# A minibinder against a DPANN bis(5'-nucleosyl)-tetraphosphatase

The target was the asymmetrical bis(5'-nucleosyl)-tetraphosphatase from the DPANN group: MERSAGMVLFRERNGKREYLLLHYNYKSEYWGLAKGLIEKDESEEDTALRETKEETGLEKIEFVNGFKNKIGYFLKREEKVIYKEVIWFLGKVSDENDGKVSEEHDKLGWFSYEETLKMMKFKKDRSMVVKAEKFLKNK

The starting design was an 89-residue minibinder: QNSEAIQELGSIIIDLLQEMPDEDASILVEEEGDDDDPGSRIYFVFKDEQALAQALEAVKEAVKEENGGEPDEELDELIEEIIEILKSQ

The binder's first helix lay against target M1, F74 and V81 to Y83, with its third helix also reaching F74 and Y83. Its second strand paired with the target backbone at F74 and K76. Its first strand and the following loop faced a region rich in aromatic and basic side chains, including target Y26, K27, R77, K84, K121 and F122.

All structures and binding effects described here were computed, and none was measured. Each candidate was made from, and compared with, the best design so far, called the baseline.

## The two strands

The first candidate carried E30V, replacing a first-strand glutamate that rested against target K121. The calculation strongly disfavored it. No reliable placement of the binder emerged, so contacts could not explain the result, though a glutamate may suit the neighboring lysine better than a short, nonpolar valine.

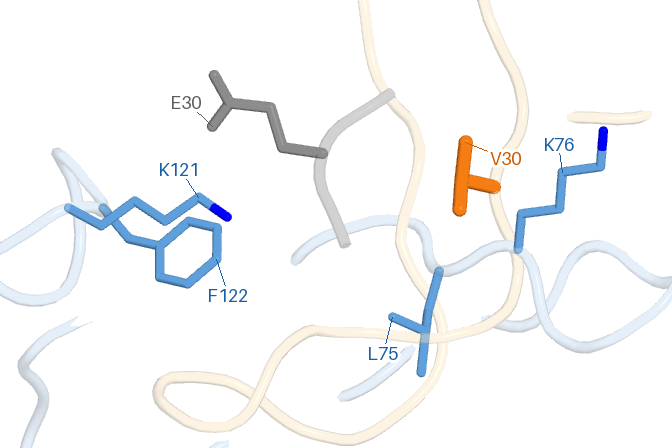
E30V overlaid on the earlier pose, with the old side chain gray, the new one orange, and target L75, K76, K121 and F122 blue. Dashes in these pictures mark polar contacts in a single prediction; the text goes by what most predictions agree on, which may be fewer bonds.

G33F put an aromatic ring on the same strand, where glycine had made a backbone hydrogen bond to target Y30. Predicted binding was greatly improved, and this became the baseline. The phenylalanine lay against target K27, the Y30 bond was absent, and binder Q7 and I85 gained hydrogen bonds to target V81 and K124, respectively. The ring probably supplied packing that glycine could not, and may have steadied the strand.

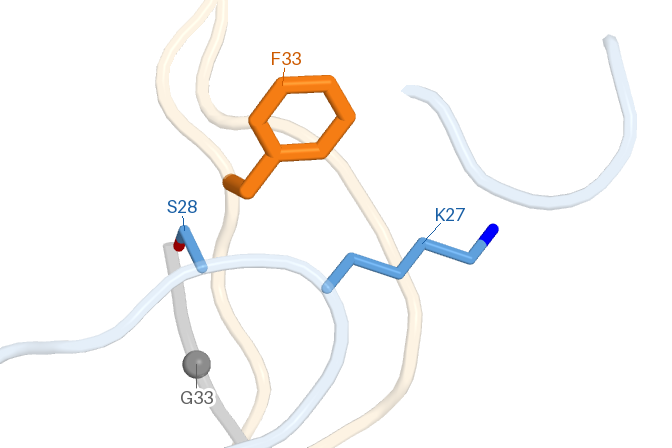
G33F beside target K27 and S28, with the old binder overlaid on the new pose.

In the second strand, S40E changed a serine whose backbone paired with that of target K76. The modelled interaction got weaker, and the baseline stood. The pairing survived, so the local contacts offered no explanation. Farther away, binder Q7 lost its bond to target V81.

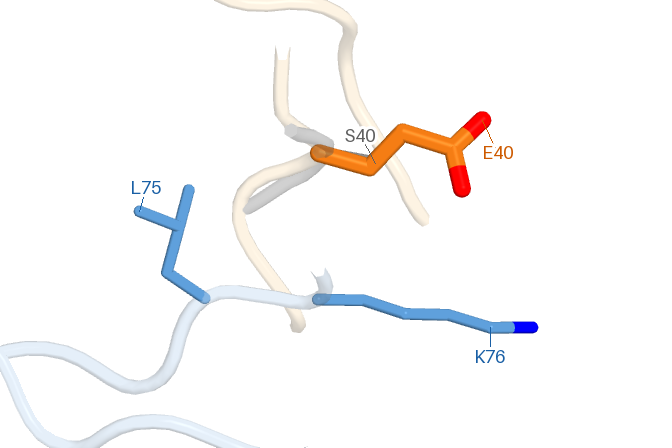
S40E with target L75 and K76.

E32L/Q89Y altered a first-strand glutamate touching target F122 and the terminal glutamine touching target K123. By the model, this pair was much less likely to bind. The binder's position became uncertain, and neither substitution could be blamed separately.

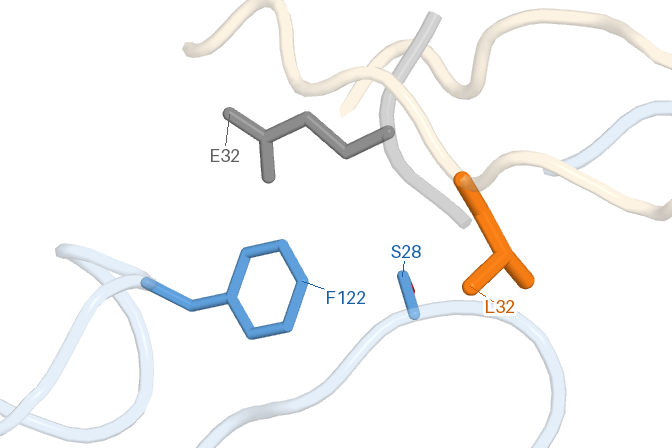
E32L near target S28 and F122.

## The helices and the C-terminus

L86N put an amide in place of a third-helix leucine that sat against target F74. It was predicted to be very harmful. The asparagine still reached the ring, but a polar group was presumably a poor partner for it, and asparagine also supports helices less well than leucine.

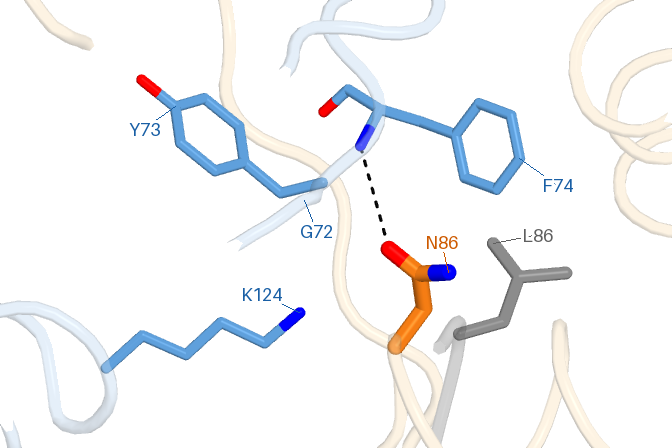
L86N among target G72, Y73, F74 and K124.

Q89L changed only the terminal residue, which leaned on target K123. Predicted binding was essentially unchanged, and the substitution was not kept. Leucine made the same contact, suggesting that this packing did not need glutamine's amide.

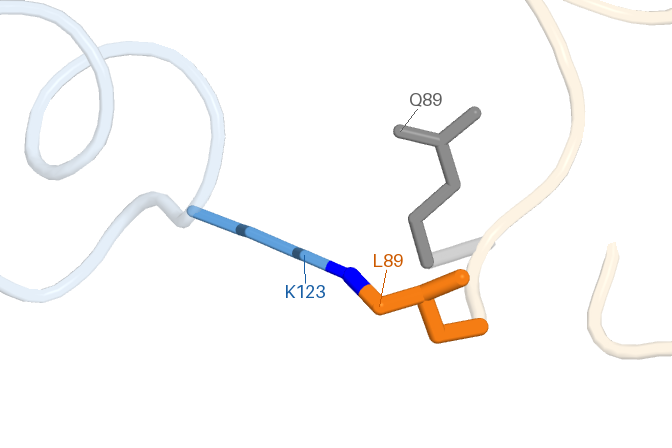
Q89L next to target K123.

On the first helix, I6N replaced an isoleucine nestled against target F74 and Y83. The modelled interaction became far weaker. Asparagine only grazed target M1, V81 and Y83, the binder shifted, and its S3 and Q7 lost hydrogen bonds to target E85 and M1. The isoleucine's hydrophobic contact probably held this end of the helix in place.

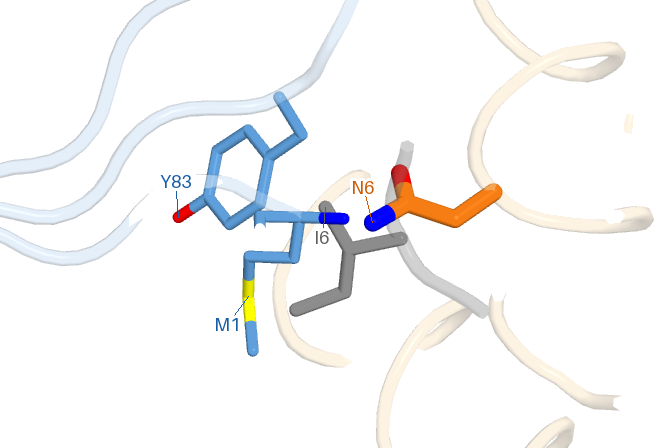
I6N near target M1 and Y83, with the old binder superposed on the new pose.

## The first helix, strands and acidic loop

I14E/E32K put a charge on a helix position contacting target F74 and V81, and reversed another beside target F122. Predicted binding was sharply reduced. The binder sat differently, and neither new side chain held a lasting contact. Either a carboxylate on a hydrophobic patch or a lysine in basic surroundings could have been responsible.

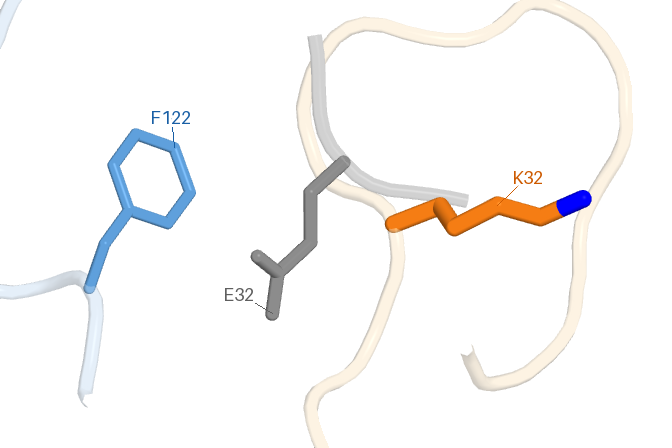
E32K with target F122.

S11Q/D34P changed a helix serine lying against target V81 and a loop aspartate that brushed target Y30 and K35. The calculation disfavored the pair. Binder Q11 bonded to the backbone of target V81 while binder Q7 lost its own bond there, and the proline made no persistent contact. The glutamine may merely have traded one bond for another, or proline may have constrained the loop.

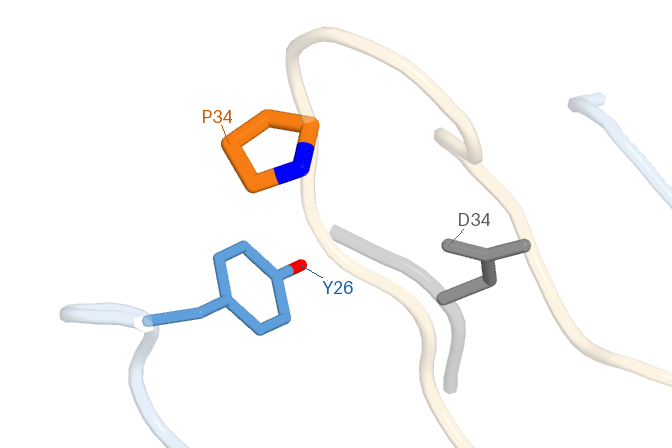
D34P near target Y26, with the old binder overlaid on the new pose.

Next came Q7L/R41D. Binder Q7 had hydrogen-bonded to the target backbone at M1, V81 and Y83, while binder R41 lay against target Y73 and F122 and formed a salt bridge with target D125. The model rated this candidate far less likely to bind and gave it no dependable pose. Leucine's side chain cannot make those hydrogen bonds, and aspartate would be expected to repel target D125, so either change might have sufficed.

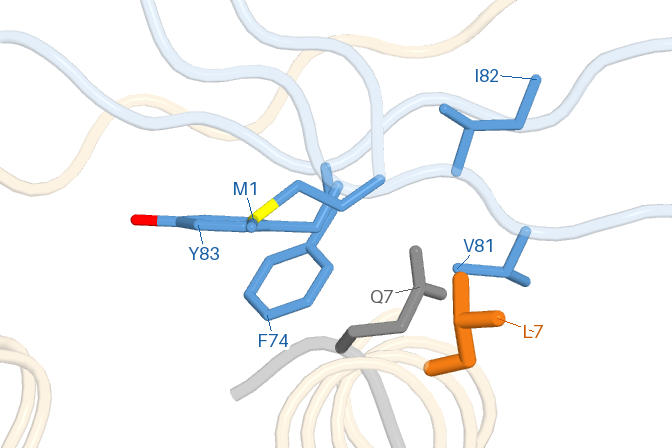
Q7L among target M1, F74, V81, I82 and Y83.

D37G removed a loop side chain that touched target R77 and formed a salt bridge with target K84, while sitting near the like charge of target E2. The substitution was predicted to be helpful and joined G33F in the baseline. Glycine retained the backbone hydrogen bond to target R77. Extra flexibility or less crowding of acidic groups may have outweighed the lost bridge, although binder D36 now approached target E2 instead.

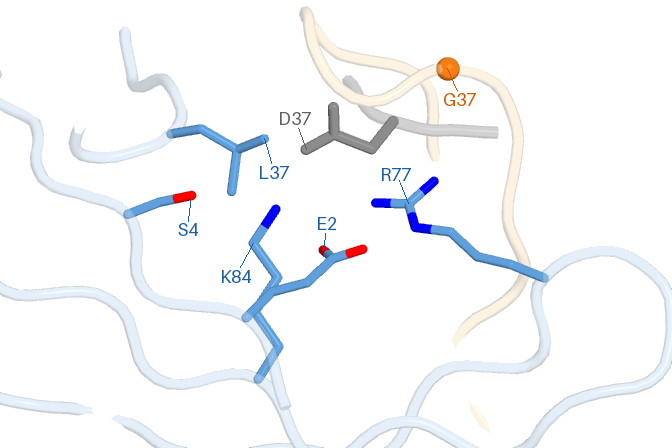
D37G with target E2, S4, L37, R77 and K84.

## The strands and the chain ends

E31T/G39W involved both strands. Binder E31 had rested on target K27 and bonded through its backbone to target K121, while binder G39 scarcely reached target K76 and R77. The calculation heavily disfavored the combination. Threonine kept only the backbone bond, and tryptophan spread over target L75, K76, R77, K80 and I82. Despite new salt bridges elsewhere, binder D34 lost those it now had with target K35, R77 and K84, so the added packing may have come at the loop's expense.

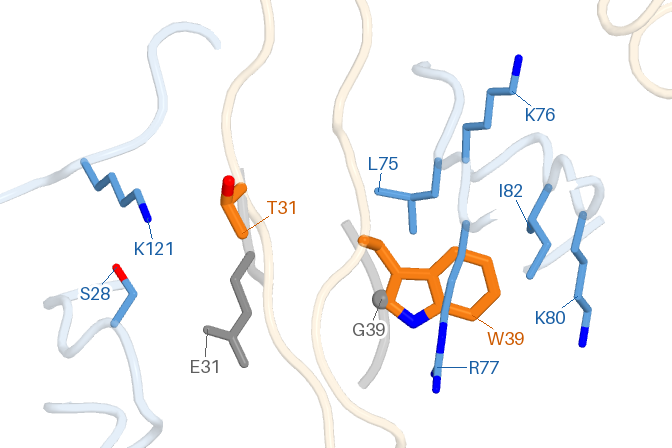
E31T/G39W with target S28, L75, K76, R77, K80, I82 and K121.

S40E/Q89N revisited the serine paired with target K76 and the terminal glutamine, by now only lightly touching target K123. The modelled interaction got stronger, and both substitutions entered the baseline. Binder E40 kept the backbone pairing, while N89 met target F122 and hydrogen-bonded to the backbone of target K123. Binder E31 also gained a bond to the backbone of target K27. The shorter terminal amide was a plausible cause, since S40E had been disfavored earlier, but that was before D37G, and Q89N was never tried alone.

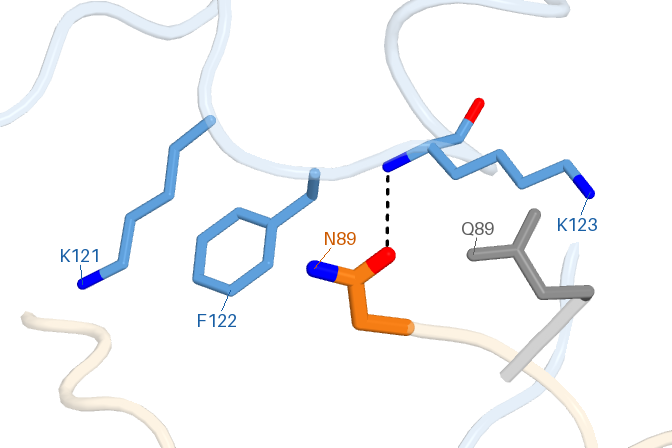
Q89N beside target K121, F122 and K123, with the old binder superposed on the new pose.

F33W enlarged a ring that in this baseline lay against target Y24 and Y26, its backbone bonded to target Y30. Predicted binding was about the same, so phenylalanine stayed. Tryptophan kept the contacts with target Y26 and Y30 but not Y24, suggesting that the site accepted either aromatic without rewarding extra bulk.

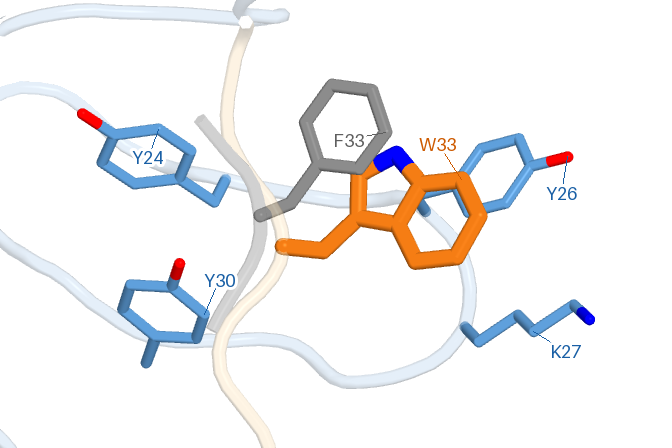
F33W among target Y24, Y26, K27 and Y30.

E31D shortened a glutamate that now touched target Y26 and K27 and hydrogen-bonded to target K27, S28 and K121. The change was predicted to be harmless but was not carried forward. Aspartate retained only the backbone bond to target K121, so the longer side chain's contacts apparently added little.

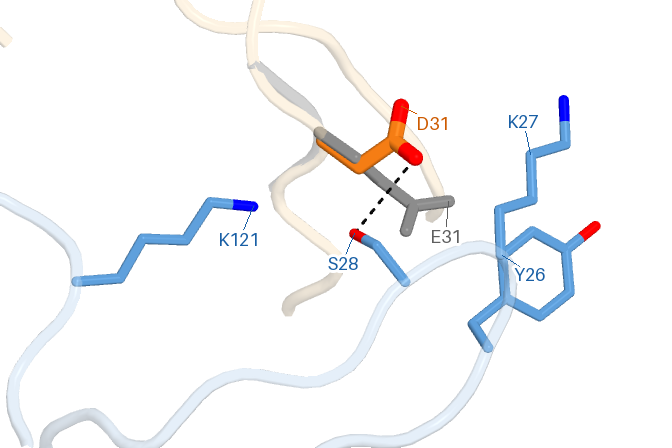
E31D with target Y26, K27, S28 and K121.

S3A/D72S changed a first-helix serine, which touched target M1 and Y83 and bonded to target E85, and a loop aspartate with no stable target contact. The model found the candidate about equally likely to bind, and the baseline remained. Alanine preserved the packing without the hydrogen bond, and binder S72 stayed out of contact. That bond was probably dispensable.

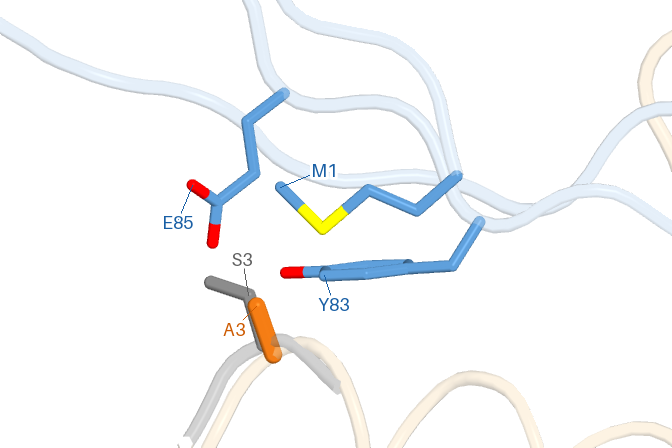
S3A near target M1, Y83 and E85.

## The interface as a whole

The best design carried G33F/D37G/S40E/Q89N, and its predicted binding was greatly improved over the start, with a confidently modelled interface: QNSEAIQELGSIIIDLLQEMPDEDASILVEEEFDDDGPGERIYFVFKDEQALAQALEAVKEAVKEENGGEPDEELDELIEEIIEILKSN

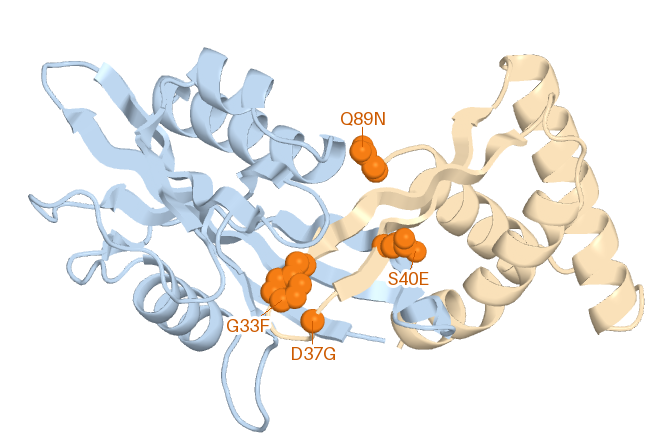
The final complex, with the target pale blue, the binder pale orange and the side chains that differ from the start as orange spheres.

The predictions favored a binder that covered target F74 and Y83 with hydrophobic side chains, supplied here by I6, I14, I82, I85 and L86. Asparagine at binder position 6 or 86 was enough to reduce predicted binding greatly. Beside this patch, binder positions 40 and 42 paired with the target backbone, Q7 offered an amide to target backbone groups, and R41 met target D125. Binder Q7, I14, E32 and R41 looked worth preserving, although each was changed only in a pair.

Along the binder's first strand and loop, the calculation favored glutamate over valine at 30, an aromatic ring at 33 and glycine at 37. Asparagine at 89 was favored together with glutamate at 40, while positions 3 and 31 tolerated smaller residues. By these predictions, a designer should avoid putting polar side chains in place of those covering the target's aromatic patch, be wary of charge reversals on the strands, and not assume that a larger side chain with more contacts will help.